Substitutions in a nanobody against a DUF2187 domain-containing protein

The target is a DUF2187 domain-containing protein from Bacillales: MKFSLGDKIRVKHINYDHKMRVQQPMPSIIGMKGIVDKMSVMEENAYYIKLENGKLALLYEDEIELI

The starting binder is a nanobody, numbered sequentially along its chain: EVQLVESGGGLVQPGGSLRLSCAASGRTSSVQPMAWYRQAPGKGRELVAGILVDGKTNYADSVKGRFTISRDNAKNTLYLQMNSLRPEDTAVYYCVAVDWSEDDDGDFVVNITDYWGQGTLVTVSS

Backbone model:
């Protein structure tokens, strides 16, 4: 696991090639800050991020960076 | 709320096969993403296989080609077919279901809840 619960992150890009992703986040979240809220049980490299707009998005480790 | 009950574990010789079942109940009007995890003695839980609502699957590298995840949506039952079993497959196997919802536009997730079964023991030994 590259990230831990509570880590502060920024969305750096969206990789639409992740095959287990059933919902595609909007590009408008790129650059938003957020906090790692929960680990995904479906994939070891995926996280639910509580974004600064108060909403949750499923994001992968290659899509986020520590701040 | 979702309830998960695993079955099908037991003792099997190396090279043998077992089929695990996980019956899901509770919020049965919708199909959820589901997965199998396992926990070997003295180890953490690890993802074995997952299946999405649309049938997409993933597998741990250690089980690819030997294990097959599948689901019968009419019965709300998840399966794990385990072939060519090895002693290192010995573990308690857990069924997991993810209950989550989307906002009105489908762009964000509103809630996430993981449900876990009690586990079923698989022992692979001579």
């Amino acid at each position: 696991m590259k990230f831990s619960l509570g880590d502060k992150i920024r969305v750096k890009h969206i990789n639409y090639d992740h095959k287990m992703r059933v919902q595609q986040p909007m590009p408008s979240i790129i650059g938003m800050k957020g906090i790692v809220d929960k680990m995904s049980v479906m994939e070891e490299n995926a996280y639910y991020i509580k974004l600064e707009n108060g909403k949750l998005a499923l994001l992968y480790e290659d899509e986020i960076e520590l701040i | 709320e979702v309830q998960l009950v695993e079955s099908g574990g037991g003792l099997v010789q190396p090279g043998g096969s077992l089929r695990l079942s996980c019956a899901a109940s509770g919020r049965t009007s919708s199909v959820q993403p589901m997965a199998w995890y396992r926990q070997a003695p003295g180890k953490g839980r690890e993802l074995v296989a997952g299946i999405l609502v649309d049938g997409k699957t993933n597998y741990a590298d250690s089980v690819k080609g030997r294990f097959t995840i599948s689901r019968d949506n009419a019965k709300n039952t998840l399966y794990l077919q385990m072939n060519s079993l090895r002693p290192e497959d010995t573990a308690v196997y857990y069924c997991v279901a993810v209950d989550w919802s989307e906002d009105d536009d489908g762009d964000f997730v509103v809630n996430i809840t993981d449900y876990w079964g009690q586990g079923t023991l698989v022992t692979v030994s001579s």

All structures and effects on binding described here are computed predictions, not measurements.

After P33I in CDR1 of the starting design, how well does this binder bind? Probably less well than before. Binder Pro33 rests against target Met42, and with isoleucine the complex cannot be modelled reliably. The compact proline ring may suit this loop as it stands, but there are no new contacts to check that against. The starting design remains the parent sequence, the best so far, from which each candidate is made and against which it is judged.

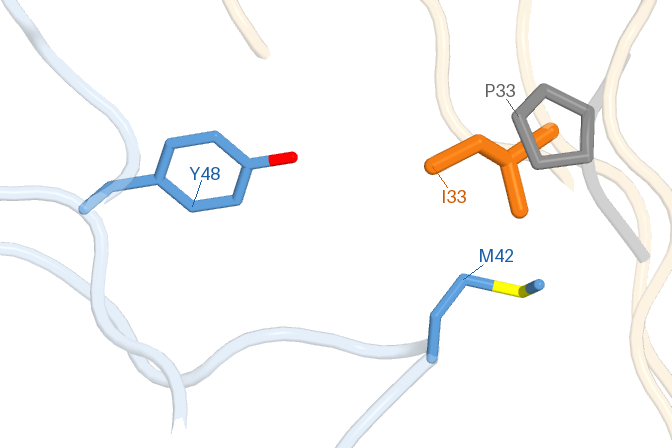
P33I near target Met42 and Tyr48, with the old side chain grey, the new one orange and target residues blue. Here and below, any dashes link polar atoms that lie close in one sampled model; only those that persist from model to model count as bonds in the text.

Is F108Y, in CDR3, favourable or unfavourable for binding? It is predicted to be unfavourable. Binder Phe108 lies against target Ile29, Leu51 and Lys55, whereas the tyrosine candidate has no dependable placement. A hydroxyl may be hard to accommodate in this largely nonpolar patch, and the parent sequence keeps phenylalanine.

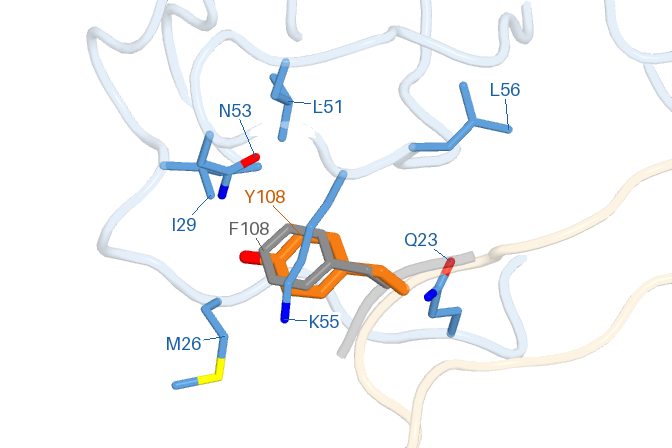
F108Y among target residues including Ile29, Leu51 and Lys55.

Suppose I112V were introduced into CDR3. What would happen to binding? It would likely improve. Binder Val112 touches target Lys38 and Tyr48 just as isoleucine does, so the contacts alone do not explain the gain. Valine keeps the branched, nonpolar shape with one carbon fewer and may fit more easily. I112V joins the parent sequence.

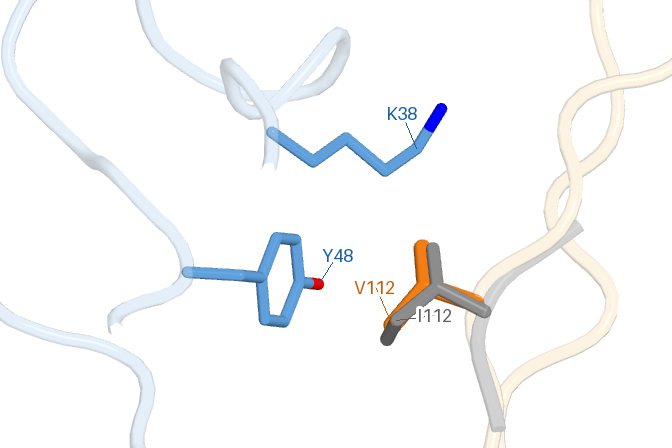
I112V beside target Lys38 and Tyr48.

After P33L in CDR1, how well does the candidate bind? Probably far less well than the parent sequence, so it is dropped. Proline's contact with target Met42 gives way to an uncertain complex. Like isoleucine, leucine adds bulk and releases proline's constraint on the backbone, either of which could unsettle this loop.

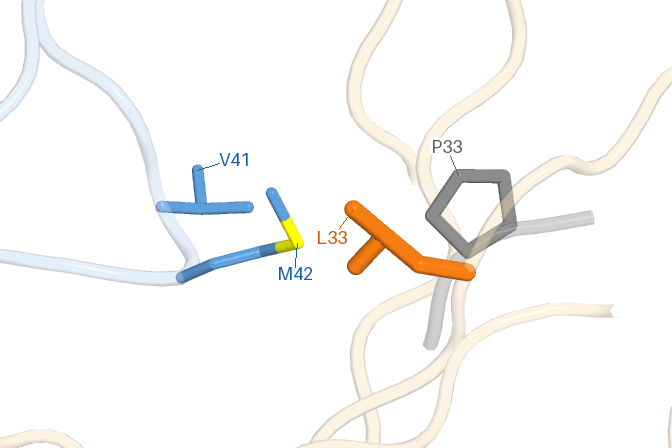
P33L beside target Val41 and Met42.

Are K56R and N58K in CDR2, together with V109R in CDR3, favourable or unfavourable? They are predicted to be strongly unfavourable and are not kept. In the parent sequence, binder Lys56 grazes target Lys19 and Met20, and binder Asn58 touches target Met20. Binder Val109 lies against target Tyr48 and Leu56, pairing backbones with the latter. No reliable complex emerges. Arginine may be too long and charged to replace that valine, but the effects cannot be separated here.

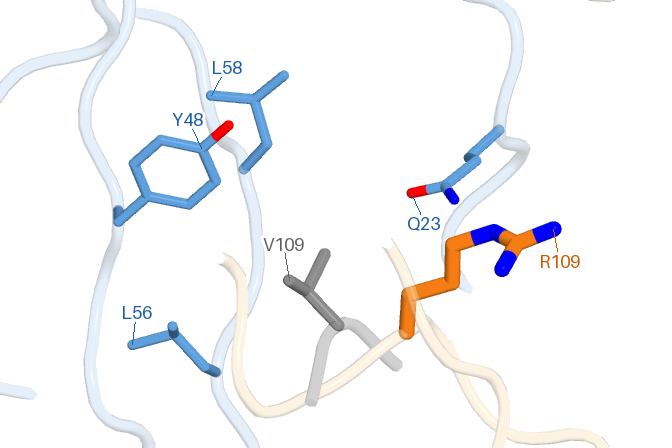
V109R with target Gln23, Tyr48, Leu56 and Leu58.

Suppose F108M were made in CDR3. How would binding respond? It would probably weaken. Binder Phe108 reaches target Ile29, Leu51, Lys55 and Leu56, of which methionine retains only Lys55. Binder Leu52 also loses target Val22. A flexible chain seems to fill this patch less well than a broad nonpolar ring, so phenylalanine stays.

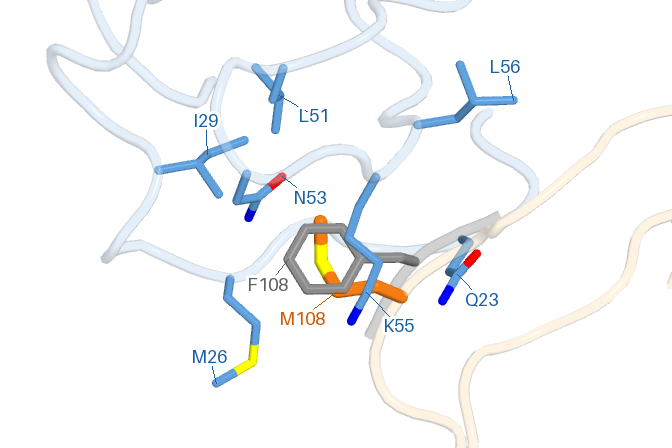
F108M among target residues including Ile29, Leu51, Lys55 and Leu56.

After K56W in CDR2 and V96I and V112R in CDR3, how well does the nanobody bind? Probably much less well, and the candidate is discarded. Beforehand, binder Lys56 skims target Lys19 and Met20, binder Val96 meets target Val41, and binder Val112 meets target Lys38 and Tyr48. Afterwards the arrangement is uncertain. Arginine could repel target Lys38, although the added bulk at either other position may also matter.

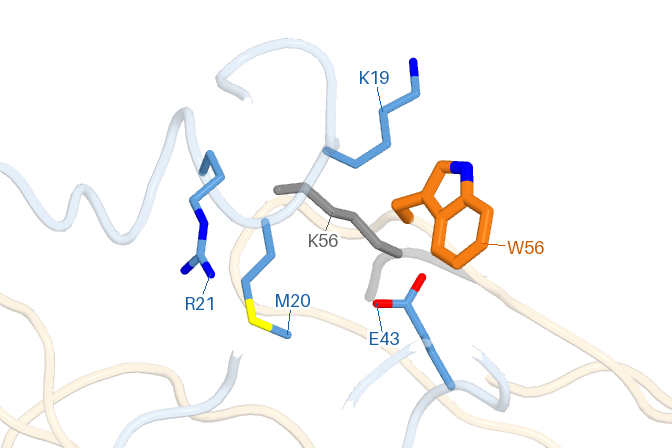
K56W near target Lys19, Met20, Arg21 and Glu43.

Is V112E, in CDR3, favourable or unfavourable for binding? The prediction is strongly unfavourable. Glutamate might seem a natural partner for target Lys38, but no trustworthy complex supports that pairing. Binder Val112 offers a nonpolar surface to target Lys38 and Tyr48, and partly burying a charge there is plausibly costly. Valine is retained.

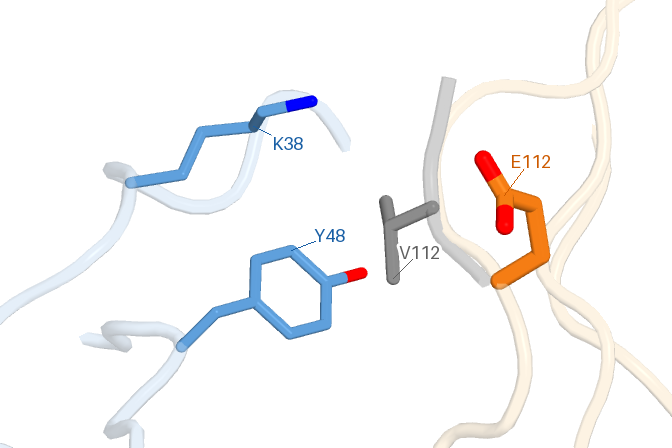
V112E beside target Lys38 and Tyr48.

Suppose G50F in CDR2 were combined with V96D and E102D in CDR3. What would happen to binding? It would probably weaken sharply, so none is adopted. Binder Gly50 lies just within reach of target Met20 and Met42, binder Val96 contacts target Val41, and binder Glu102 brushes target Gln23. The candidate cannot be placed with confidence. Crowding by the new ring and a charge beside target Val41 are both possible causes.

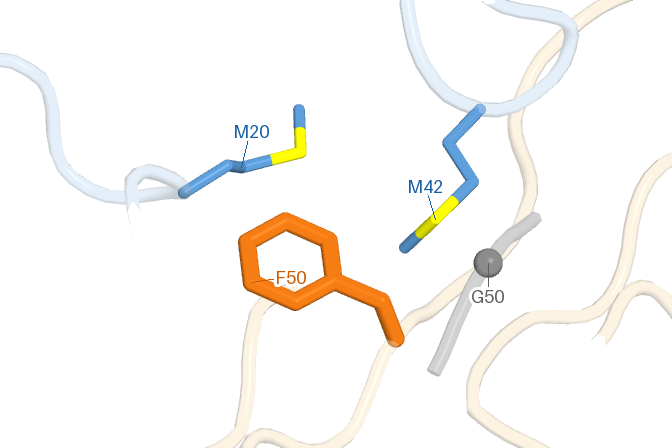
G50F near target Met20 and Met42.

After G50A and N58F in CDR2 and V110I in CDR3, how well does this candidate bind? Probably far less well, and the parent sequence stands. Binder Gly50 and Asn58 both sit near target Met20, while binder Val110 only grazes target Leu56. Enlarging both CDR2 residues may crowd that methionine, but the new complex is too uncertain to show it.

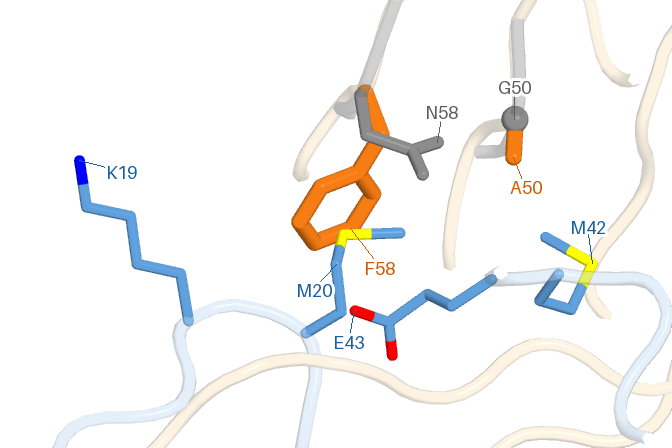
N58F and G50A laid onto the earlier design's pose, with target Lys19, Met20, Met42 and Glu43.

Is M34W, in CDR1, favourable or unfavourable? Neither; it looks neutral in the prediction. Methionine and tryptophan alike scarcely reach target Met42, which may be why the extra bulk matters little. Binder Asp54 gains contact with target Val22, and binder Lys56 settles against target Lys19 and Met20, without evident benefit. The substitution is not carried forward.

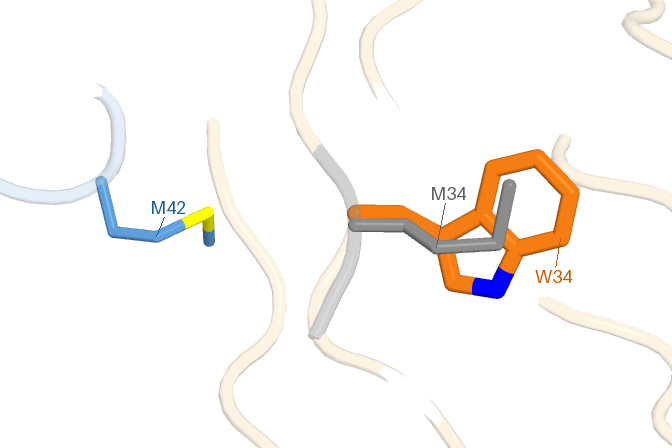
M34W with target Met42.

Suppose V110I were introduced alone into CDR3. What would binding do? It would probably weaken. Both valine and isoleucine make only marginal contact with target Leu56, so the contacts leave this result unexplained. The parent sequence keeps Val110.

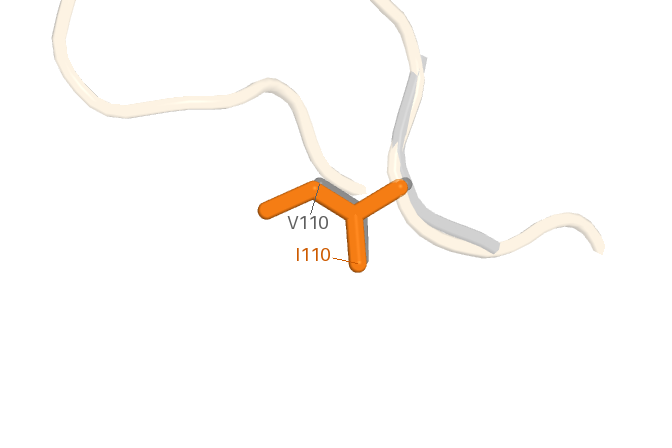
V110I, with no target residue close enough to be drawn.

After D54S and N58D in CDR2 and F108M in CDR3, how well does the binder bind? Probably less well, and the candidate is set aside. Binder position 54 has no lasting target contact either way. Binder Asp58 keeps target Met20 and adds a salt bridge to target Lys19, which also meets binder Lys56 and comes near the like charge of binder Lys64. Binder Met108 touches target Lys55 and Ala57 but gives up Ile29, Leu51 and Leu56. Since F108M is unfavourable alone, that loss plausibly contributes.

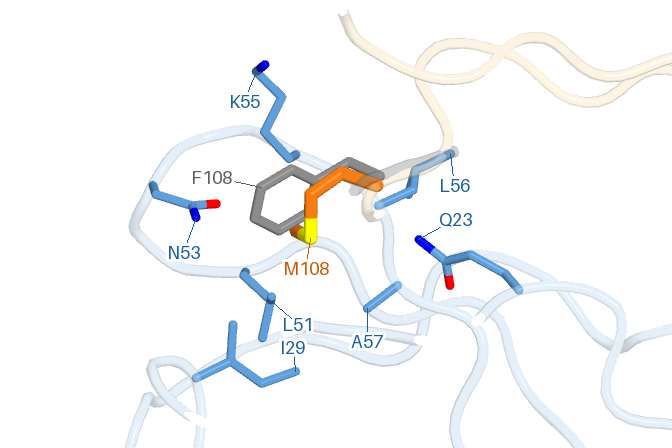
F108M among target residues including Ile29, Leu51, Lys55 and Ala57.

Are D107N, V112I and D114Y, all in CDR3, favourable or unfavourable together? They are predicted to be unfavourable and are not retained. Binder position 107 keeps target Met26 but loses a backbone hydrogen bond to target Gln23. Binder Tyr114 touches target Lys38 and Val41, trading aspartate's salt bridge with that lysine for a hydrogen bond to the target Met39 backbone. Binder Trp100, Phe108 and Val109 lose target Val22, Leu56 and Tyr48, respectively. V112I preserves its partners but reverses an earlier gain, so it may share responsibility.

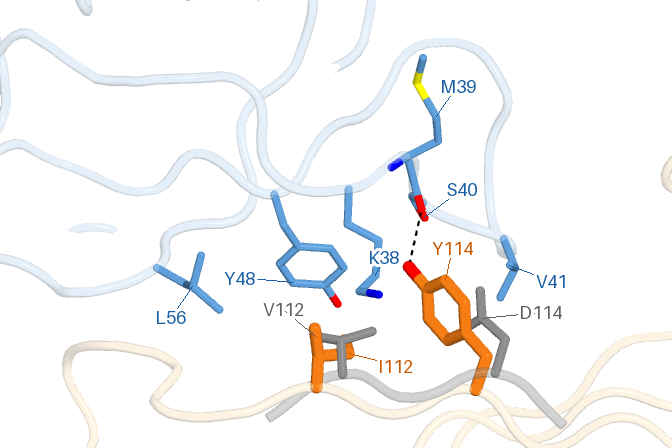
D114Y and V112I with target residues including Lys38, Met39, Val41 and Tyr48.

Suppose V112M were made in CDR3. What would happen to binding? It would probably weaken greatly, so valine stays. Binder Val112 fits against target Lys38 and Tyr48, while methionine yields no dependable complex. Since nonpolar methionine and isoleucine both fare worse than valine, as does glutamate, the site appears to select for small size as well as chemistry.

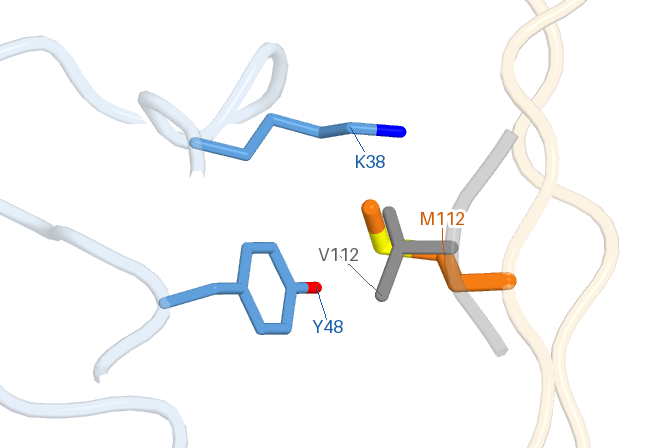
V112M beside target Lys38 and Tyr48.

After K56R alone in CDR2, how well does this candidate bind? Probably better than before. Binder Lys56 hardly reaches target Lys19 and Met20, whereas arginine lies against Met20 and hydrogen bonds to the backbone of target Lys19 and Arg21. Its guanidinium group can donate to several carbonyls at once, which may explain why it suits even this positively charged loop. K56R joins I112V in the parent sequence.

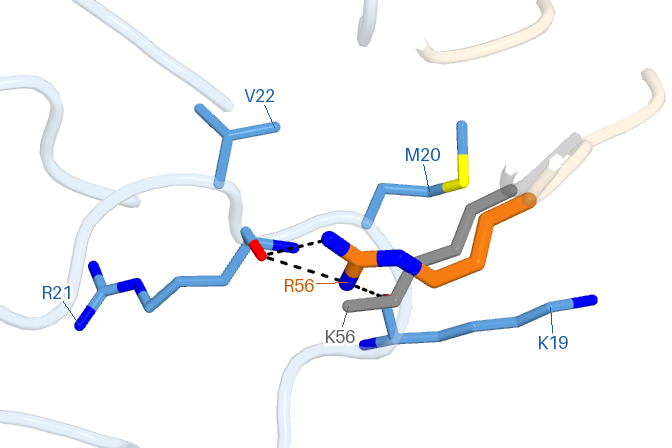
K56R with target Lys19, Met20, Arg21 and Val22.

Is N58K, in CDR2, favourable or unfavourable by itself? It is predicted to be strongly unfavourable. Binder Asn58 touches target Met20 and hydrogen bonds to the target Met42 backbone, while lysine leaves the placement unresolved. The longer side chain probably cannot reproduce the short amide's geometry, and asparagine is kept.

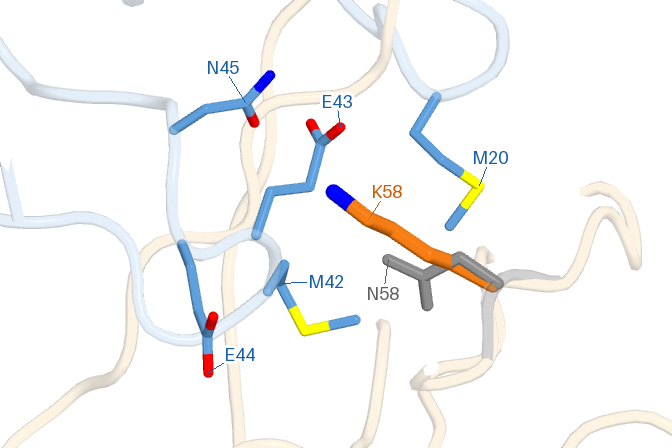
N58K laid onto the earlier design's pose, near target residues including Met20, Met42 and Glu43.

Suppose P33I in CDR1 were combined with W100Y and D114I in CDR3. What would happen to binding? It would likely improve, and all three enter the parent sequence. Binder Ile33 keeps target Met42. Binder Tyr100 exchanges tryptophan's contact with target Val22 for a hydrogen bond to target Gln23. Binder Ile114 keeps target Val41 but gives up the salt bridge to target Lys38.

Nearby, binder Leu52 gains target Met42 as binder Ala35 loses it, and binder Val98 shifts from that methionine to target Val41. Target Gln23 gains a hydrogen bond with binder Glu102 and loses one with the binder Asp107 backbone. No single substitution can take the credit. P33I is unfavourable alone in the starting design, so its cost may be either outweighed or relieved here.

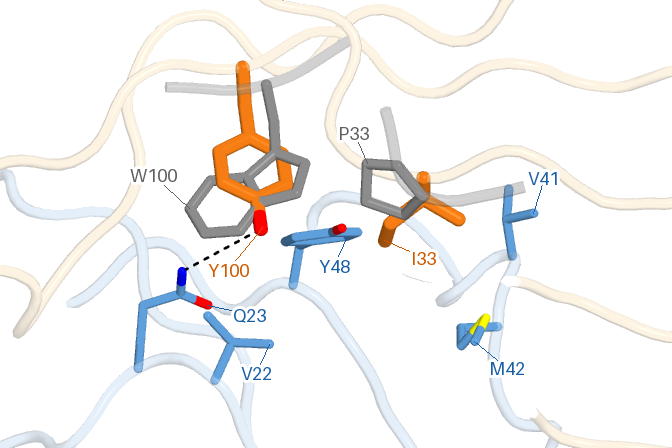
W100Y and P33I with target Val22, Gln23, Val41, Met42 and Tyr48.

After N58K in this updated parent sequence, how well does the binder bind? Probably less well than before. Binder Lys58 touches target Met42 and Glu43 but lacks asparagine's hydrogen bond to the Met42 backbone. Binder Leu47 and Asp107 gain target Met42 and Met26, respectively, while binder Phe108 loses target Ala57. The added contacts apparently do not make up for the losses, so asparagine stays.

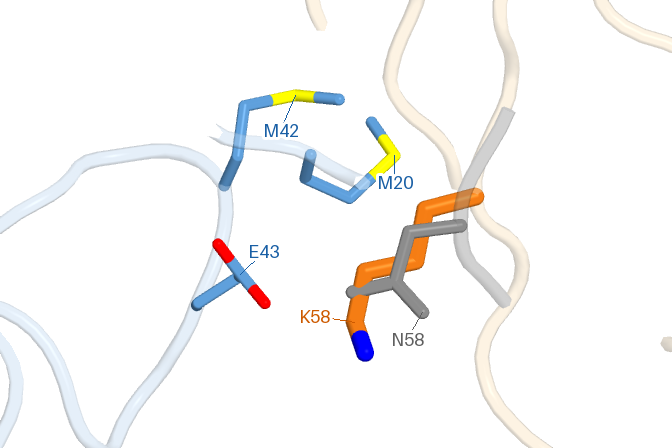
N58K with target Met20, Met42 and Glu43.

The best design overall carries P33I, K56R, W100Y, I112V and D114I. It is predicted to bind far better than the starting design, with moderate confidence in the modelled interface.

Its sequence is: EVQLVESGGGLVQPGGSLRLSCAASGRTSSVQIMAWYRQAPGKGRELVAGILVDGRTNYADSVKGRFTISRDNAKNTLYLQMNSLRPEDTAVYYCVAVDYSEDDDGDFVVNVTIYWGQGTLVTVSS

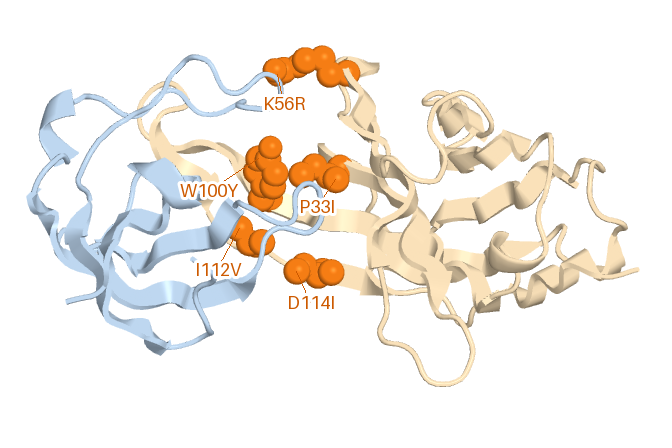
The whole final complex, with the target pale blue, the binder pale orange and the side chains that differ from the start as orange spheres.

Against this target, the predictions favour closely fitted nonpolar side chains in CDR3. Binder position 108 does best with phenylalanine against target Ile29, Lys55, Leu56 and Ala57. Binder Val109 pairs backbones with target Leu56, and binder position 112 prefers a small, branched valine beside target Lys38 and Tyr48. Target Val41 is covered by binder Tyr37, Val96, Val98 and Ile114, and target Met42 by binder Ile33 and Leu52.

Around these patches, the predictions favour polar groups that reach the target backbone: arginine at binder position 56 and asparagine at 58. Binder Tyr100 and Glu102 hydrogen bond to target Gln23, and binder Asp103 and Asp104 form salt bridges with target Lys55. The binder's Ile33, Tyr100 and Ile114 are supported only as a set.

The binder changes that the predictions advise against are longer or charged residues at 112, tyrosine or methionine at 108, lysine at 58, isoleucine at 110, and leucine or isoleucine at 33 as a lone substitution. A nearby opposite charge on the target is not reason enough to replace a side chain that already fits.